The target is a cytosine methyltransferase from an Acidobacteriota bacterium, possibly a single domain of it: MSHIFNRKRTEKQRKELRNSGTAAEAMLWKHLQRRQILGKKFRRQEGIGPYIVDFYCPECRVIVELDGAPHFEADEQEYDAERTNYLEELGMKVIRFENRTLYEDTERVLETIKQELRGRERR

The starting nanobody, numbered sequentially along its chain, is: EVQLVESGGGLVQPGGSLRLSCAASGRTSSIATMAWYRQAPGKGRELVAGITKSGRTGYADSVKGRFTISRDNAKNTLYLQMNSLRPEDTAVYYCAASRKYLSSGQFYNEDLYKYWGQGTLVTVSS

Here is the predicted structure of the unmutated complex.
Amino acid sequence: MSHIFNRKRTEKQRKELRNSGTAAEAMLWKHLQRRQILGKKFRRQEGIGPYIVDFYCPECRVIVELDGAPHFEADEQEYDAERTNYLEELGMKVIRFENRTLYEDTERVLETIKQELRGRERR
Amino acid sequence: EVQLVESGGGLVQPGGSLRLSCAASGRTSSIATMAWYRQAPGKGRELVAGITKSGRTGYADSVKGRFTISRDNAKNTLYLQMNSLRPEDTAVYYCAASRKYLSSGQFYNEDLYKYWGQGTLVTVSS
Repeated sequence: MSHIFNRKRTEKQRKELRNSGTAAEAMLWKHLQRRQILGKKFRRQEGIGPYIVDFYCPECRVIVELDGAPHFEADEQEYDAERTNYLEELGMKVIRFENRTLYEDTERVLETIKQELRGRERR
Repeated sequence: EVQLVESGGGLVQPGGSLRLSCAASGRTSSIATMAWYRQAPGKGRELVAGITKSGRTGYADSVKGRFTISRDNAKNTLYLQMNSLRPEDTAVYYCAASRKYLSSGQFYNEDLYKYWGQGTLVTVSS
């Protein structure tokens, strides 16, 4: 009982704080969910090998990532490069947008995603 | 399966130090990311620090410069060195583990950690 209760309360409080600090992910998901982009299904927080990606379209093998402002330098850059290399070697296309770009030019972000999906469709 | 057991909690005066340990046992070779979380009375659980098997670390802003996370992969043990302790650091500290290599932002997502310890209480009070 206390185990389940503590888990629920902690998750709710954490999710509320995280959602307020990651509004860009929620905003993009509202545009990607329910096959709104070219009829393609996206999944969020998808596990691929040892990594978890922000958004993934299985049909087109496209991964979409949102990056906040740079946090730390070398360690985070090295992690990103190793992760991207792993995913690209699996045949996936990784496209990244800064959170700022999503807020300032949403249409351009969505059009870029559409272009990548079209480029990877099978006829 | 993985089991996590925390130790090292206790009562300490403000400005003091403590070192927490978390012993991992079971199928520990599958653990790629470990973290310390804490839960203060009446509050939600929050990230303190995370570390990957390769040694990449991340810290919550409230503890940067005061706390150091480390792990000994050979002993399957996670550590948290806590210096310059403050009353607001009072909490139950939990060890958590994931089989995935989490990004710095993902360290904050409790849902990505499948294994949790029972916690160890740290009280910072005069």

All structures and outcomes here are computed predictions, and none has been checked by experiment.

The first mutant changes Y to Q at position 108 and E to S at position 110, both in CDR3, and scores below the starting design. Binder Y108 originally rests against target R14 and R18, while E110 has no consistent partner. The mutant cannot be placed reliably. Losing an aromatic ring beside those arginines may be the cost, though the replacements are not separated.

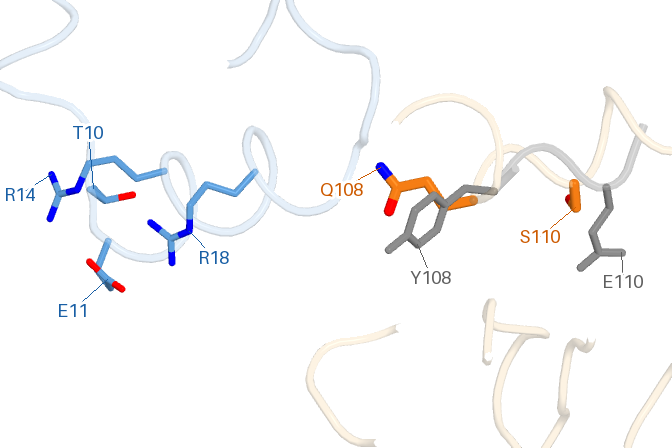
Y to Q at 108 and E to S at 110 near target T10, E11, R14 and R18, with old side chains gray, new ones orange and target residues blue. Here and below, any dashes link polar atoms that lie close in one sampled model; the text counts only contacts that most of the models share.

Replacing R with S at position 56 in CDR2 and Q with S at position 106 in CDR3 is computed to be strongly unfavorable. In the parent sequence, R56 lies against target D75 and Y79, and Q106 hydrogen bonds to the backbone of target I52. No dependable pose emerges, perhaps because serine is too short to reach these partners.

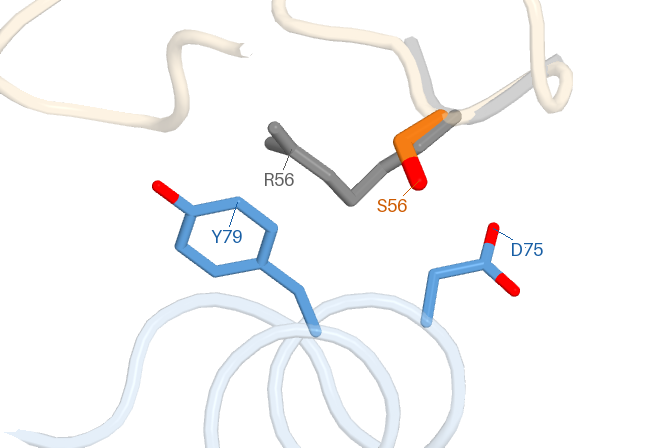
R to S at 56, overlaid on the parent pose, with target D75 and Y79.

A mutant combining A to L at position 32, S to M at position 103 and G to R at position 105 scores above the parent sequence and takes its place. Neither A32 nor G105 has a steady contact, but L32 in CDR1 meets target P50, and R105 in CDR3 forms a salt bridge with target D54. M103 keeps serine's packing against target Y79, loses its backbone hydrogen bond there and reaches target R83. The binder shifts, and its Y108 leaves target R18. Added nonpolar contact and charge pairing may both help.

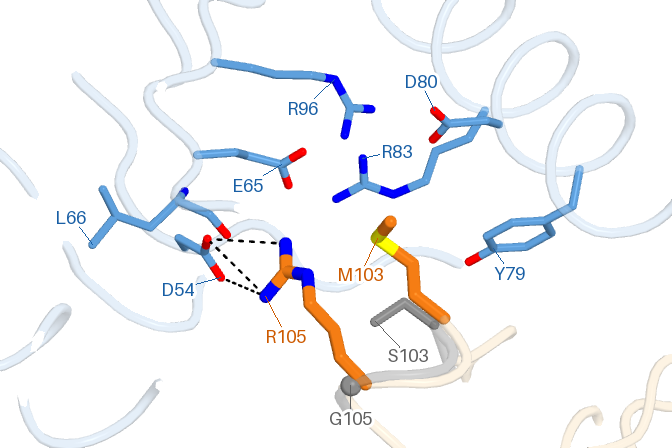
S to M at 103 and G to R at 105, with target D54, E65, Y79 and R83.

With Y to L at position 101 and Q to W at position 106, the design scores far below the new parent sequence. Y101, in CDR3, sits against target P50 and Y51 and uses its backbone to hydrogen bond with target P50 and Y79. Bulky tryptophan may disrupt the bond from Q106 to target I52, but without a trustworthy pose neither replacement can be singled out.

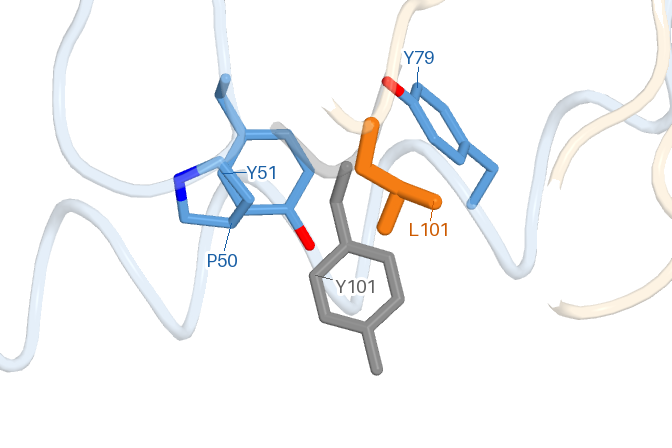
Y to L at 101, with target P50, Y51 and Y79.

Changing Y to R at position 101 and L to G at position 112 is computed to be highly unfavorable. The replacements remove the ring beside target P50 and Y51 and the CDR3 leucine that covers target I52. The resulting placement is uncertain, so lost hydrophobic packing is only a plausible explanation.

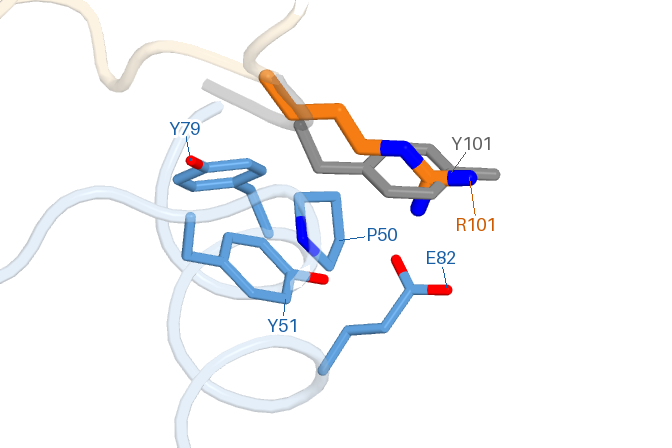
Y to R at 101, with target P50, Y51, Y79 and E82.

The next mutant, L to M at position 32 with R to N at position 105, scores far below the parent sequence. It alters the side chain touching target P50 and removes the charge paired with target D54. No reliable complex is predicted, and asparagine's inability to form that salt bridge may contribute.

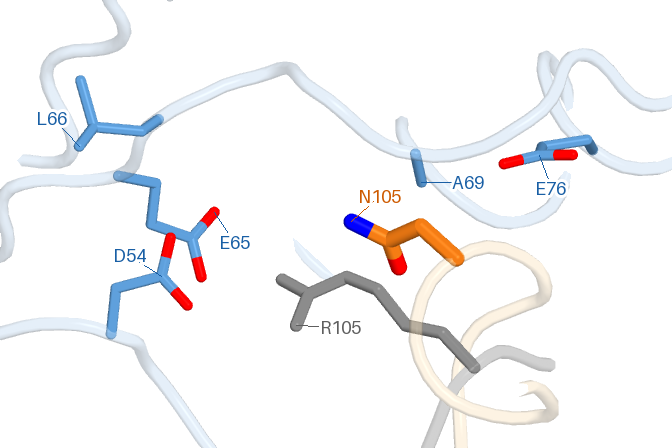
R to N at 105, with target D54, E65 and L66.

Together, R to H at position 56 and S to R at position 104 are computed to be strongly favorable, and both enter the parent sequence. Where S104 only hydrogen bonds to target E76, R104 forms salt bridges with target E73, D75 and E76, an acidic cluster suited to its broad, positive guanidinium group. H56 stays against target D75, E76 and Y79, with a hydrogen bond to E76 in place of arginine's salt bridge.

Elsewhere, binder R105 gains a salt bridge with target E65, M103 reaches target D80, and L32 leaves target P50. The backbone bond to target Y79 passes from binder Y101 to L102. The new charge pairs probably help, though neither replacement is tested alone.

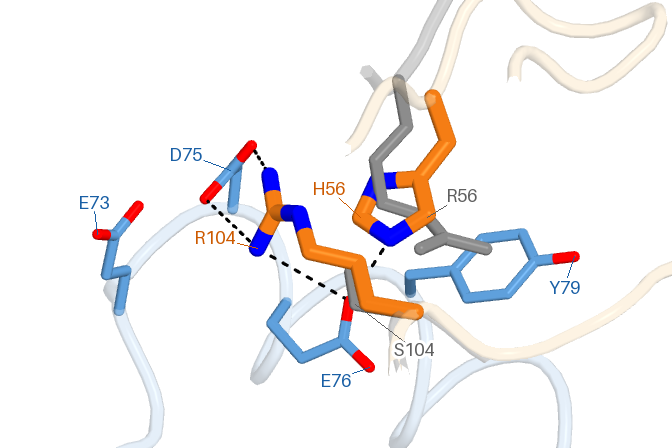
R to H at 56 and S to R at 104, with target E73, D75, E76 and Y79.

A mutant carrying R to K at position 104, R to A at position 105 and Y to L at position 108 scores far below this parent sequence. In a shifted pose, K104 pairs with target D67 and D80 instead of the earlier cluster and approaches the like charge of target R96. A105 merely grazes target G68 and A69, giving up salt bridges with target E25, D54 and E65, and binder H56 loses target E76. Binder F107 and the previously idle position 108 now touch target F72, which apparently does not compensate.

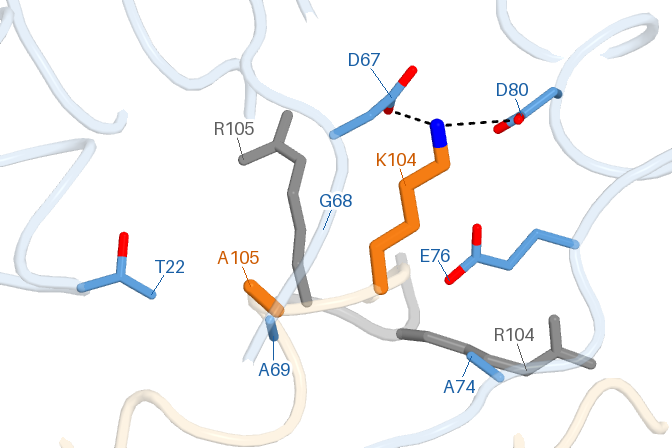
R to K at 104 and R to A at 105, with the parent overlaid on the new pose near target D67, G68, A69, E76 and D80.

Replacing R with S at position 104 and Q with E at position 106 is computed to be very unfavorable. Serine cannot keep the salt bridges to target E73, D75 and E76, and glutamate lacks the amide that bonds to target I52. No convincing pose is found. A more negative loop plausibly suits this acidic surface poorly.

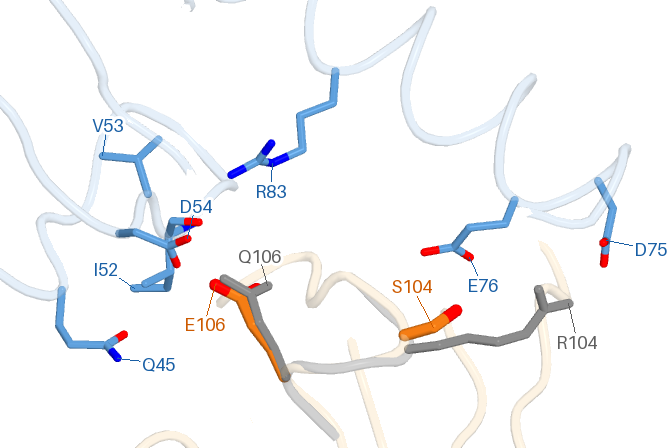
R to S at 104 and Q to E at 106, overlaid on the parent pose, with target I52, D54, D75 and E76.

In CDR2, T to S at position 52 and H to R at position 56 score above the parent sequence, and both are carried forward. Binder position 52 gives up a faint contact with target Y79, while R56 restores the salt bridge to target E76. Binder Y101 and M103 take over backbone bonding to target Y79 from L102. M103 leaves target D80, and R105 no longer sits near the positive target R83. Better charge matching may explain the gain, which also suggests that histidine was not the source of the earlier one.

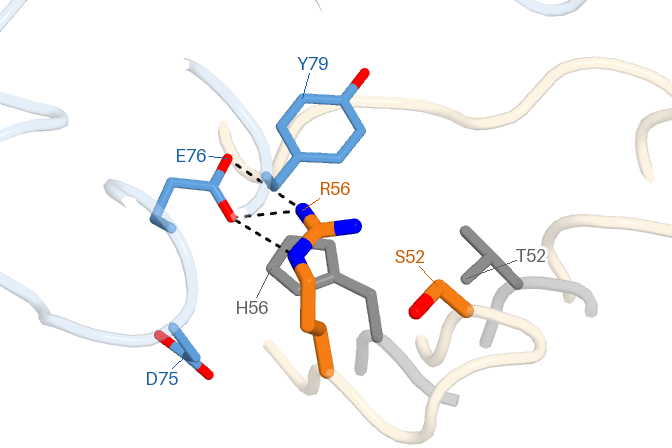
T to S at 52 and H to R at 56, with target D75, E76 and Y79.

The mutant with K to R at position 100 and Y to I at position 101 scores below the updated parent sequence. Like lysine, R100 bonds to the backbone of target G49 and lies against target P50 and I52. I101 keeps tyrosine's packing partners and backbone bond to target P50. However, both it and M103 lose their backbone bonds to target Y79, and R56 leaves target D75, which may account for the decline.

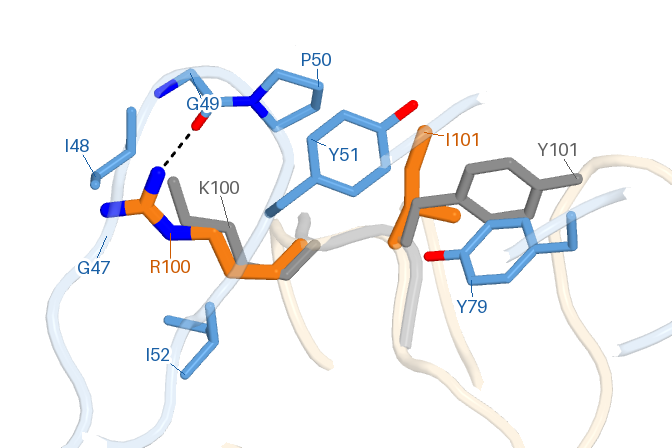
K to R at 100 and Y to I at 101, with target G49, P50, Y51, I52 and Y79.

Pairing Y to V at position 101 with M to S at position 103 is computed to be unfavorable. Both positions keep their backbone hydrogen bonds and their contact with target Y79. The pose moves, V101 no longer packs against target P50, and R56 adds packing against target E76. These small differences do not clearly explain the result.

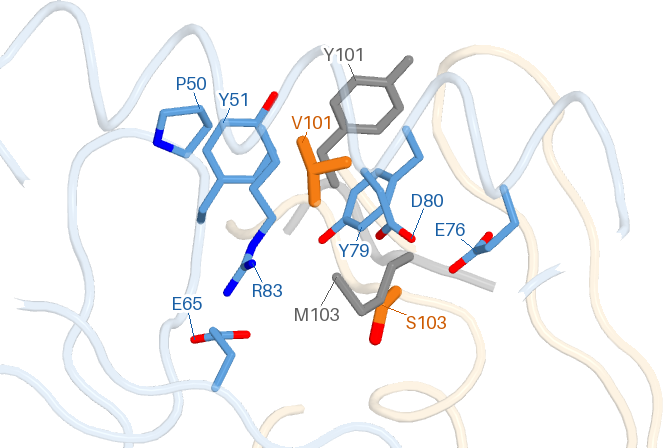
Y to V at 101 and M to S at 103, with target P50, Y51, Y79 and R83.

With Y to S at position 101 and E to S at position 110, the mutant scores about level with the parent sequence, which is retained. S101 loses packing against target Y79 but preserves both backbone bonds and still touches target P50 and Y51. Position 110 loses only a glancing contact with target R9. The aromatic ring thus appears dispensable here.

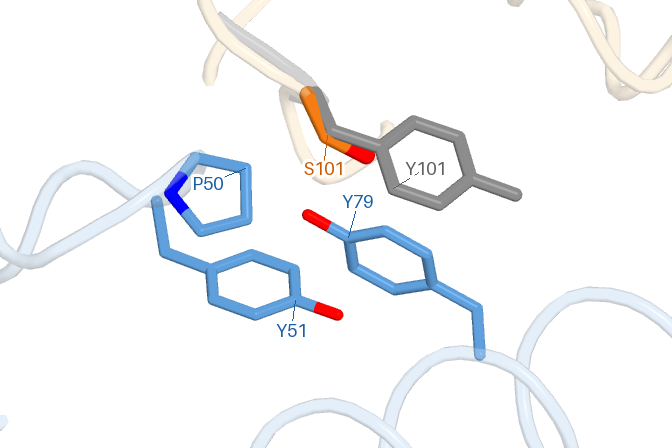
Y to S at 101, with target P50, Y51 and Y79.

Changing R to D at position 56 and Y to M at position 101 gives a mutant that scores far below the parent sequence. Its placement is unresolved, so whether M101 keeps tyrosine's contacts is unknown. Aspartate replaces the partner of target E76 with a like charge, making repulsion a reasonable suspect.

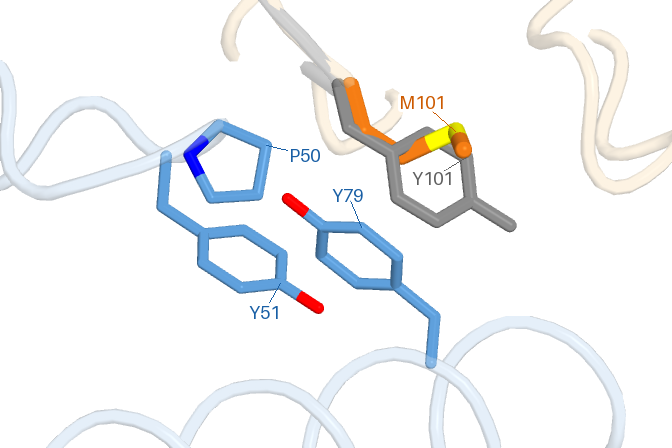
Y to M at 101, overlaid on the parent pose, with target P50, Y51 and Y79.

The combination of R to S at position 56, Q to S at position 106 and E to P at position 110 is computed to be strongly unfavorable. No reliable pose results. As in the earlier double serine mutant, short side chains probably forfeit contacts with the target helix around E76 and the strand at I52. Proline may also constrain CDR3.

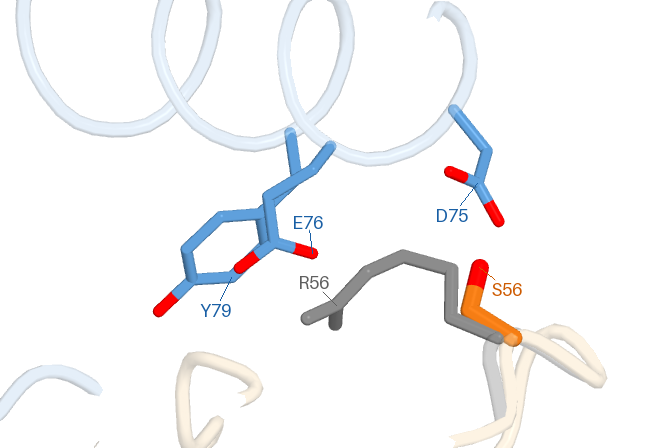
R to S at 56, overlaid on the parent pose, with target D75, E76 and Y79.

A mutant with Y to P at position 101 and M to S at position 103 scores far below the parent sequence. S103 keeps its contacts with target Y79, but proline has no backbone NH, and the bond to target P50 disappears. As the binder shifts, K100 leaves target P50 and R104 loses its salt bridge with target D75, although R56 and R105 gain some packing. The valine mutant shares S103 and suffers less, so the extra cost points to proline, probably through that missing bond.

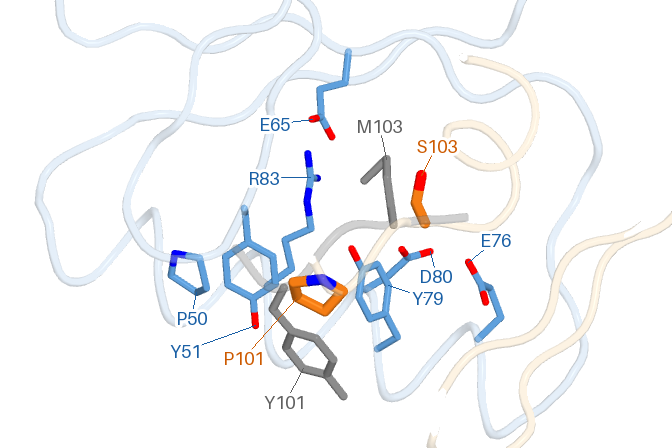
Y to P at 101 and M to S at 103, with target P50, Y51, E76 and Y79.

Taken together, R to S at position 56, R to S at position 104 and Q to S at position 106 are computed to be highly unfavorable. They remove the charges facing target E73, D75 and E76, along with the amide bonded to target I52. The lack of a credible pose is consistent with losing several anchors at once.

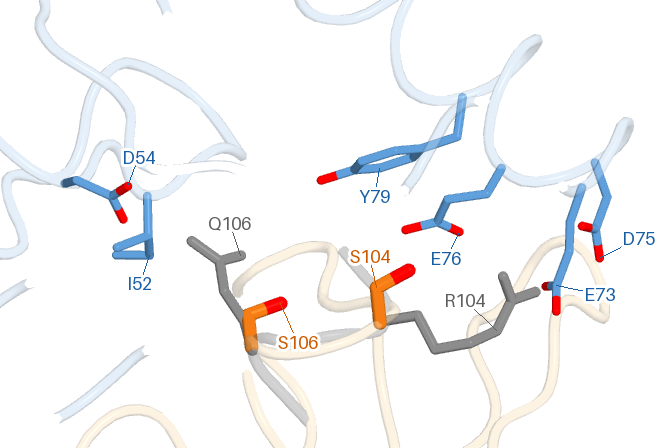
R to S at 104 and Q to S at 106, overlaid on the parent pose, with target I52, E73, D75 and E76.

Replacing K with W at position 100 and E with Q at position 110 yields a mutant that scores far below the parent sequence. W100 spreads over target G47, P50, Y51 and I52 in an altered pose but lacks lysine's hydrogen bond to target G49. Q110 loses only a marginal contact with target R9, so the missing bond or tryptophan's bulk seems the likelier cause.

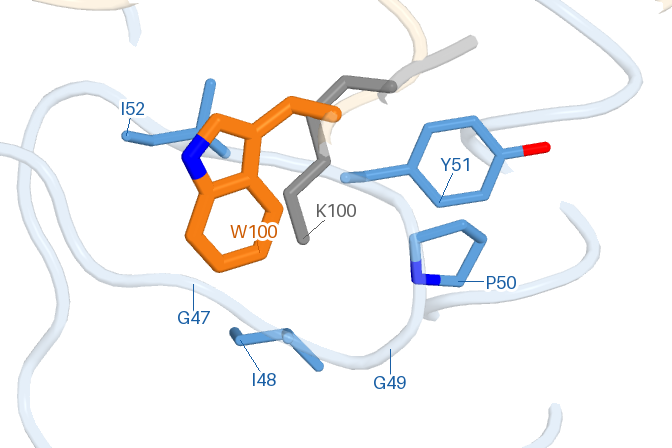
K to W at 100, with target G47, G49, P50, Y51 and I52.

The best design overall differs from the start by A to L at position 32, T to S at position 52, S to M at position 103, S to R at position 104 and G to R at position 105. It scores far above the start and has a confidently predicted interface.

Its sequence is: EVQLVESGGGLVQPGGSLRLSCAASGRTSSILTMAWYRQAPGKGRELVAGISKSGRTGYADSVKGRFTISRDNAKNTLYLQMNSLRPEDTAVYYCAASRKYLMRRQFYNEDLYKYWGQGTLVTVSS

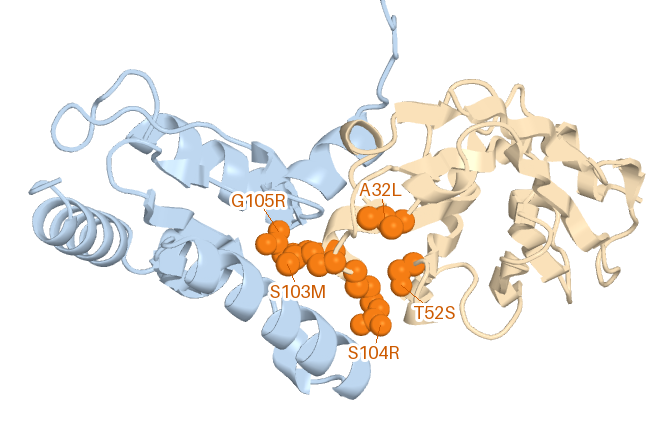
The whole final complex, with the target pale blue, the binder pale orange and side chains that differ from the start as orange spheres.

Against this target, the predictions favor long, positive side chains facing the acidic surface: binder R104 at target E73, D75 and E76, binder R105 at target E25, D54 and E65, and binder R56 at target E76. Along target G49 to I52, they favor a slender hydrogen bond donor such as K100, an amide such as Q106 and a hydrophobic residue such as L112. Binder positions 101 and 103 supply backbone bonds to target Y79, and 101 also bonds to target P50. Tyrosine or serine fits at 101, and methionine fits at 103.

The predictions disfavor proline at binder position 101, tryptophan at 100 or 106, acidic residues at 56 or 106, and short side chains in place of the interface arginines. Since every mutant combines replacements, these preferences for individual positions remain inferences.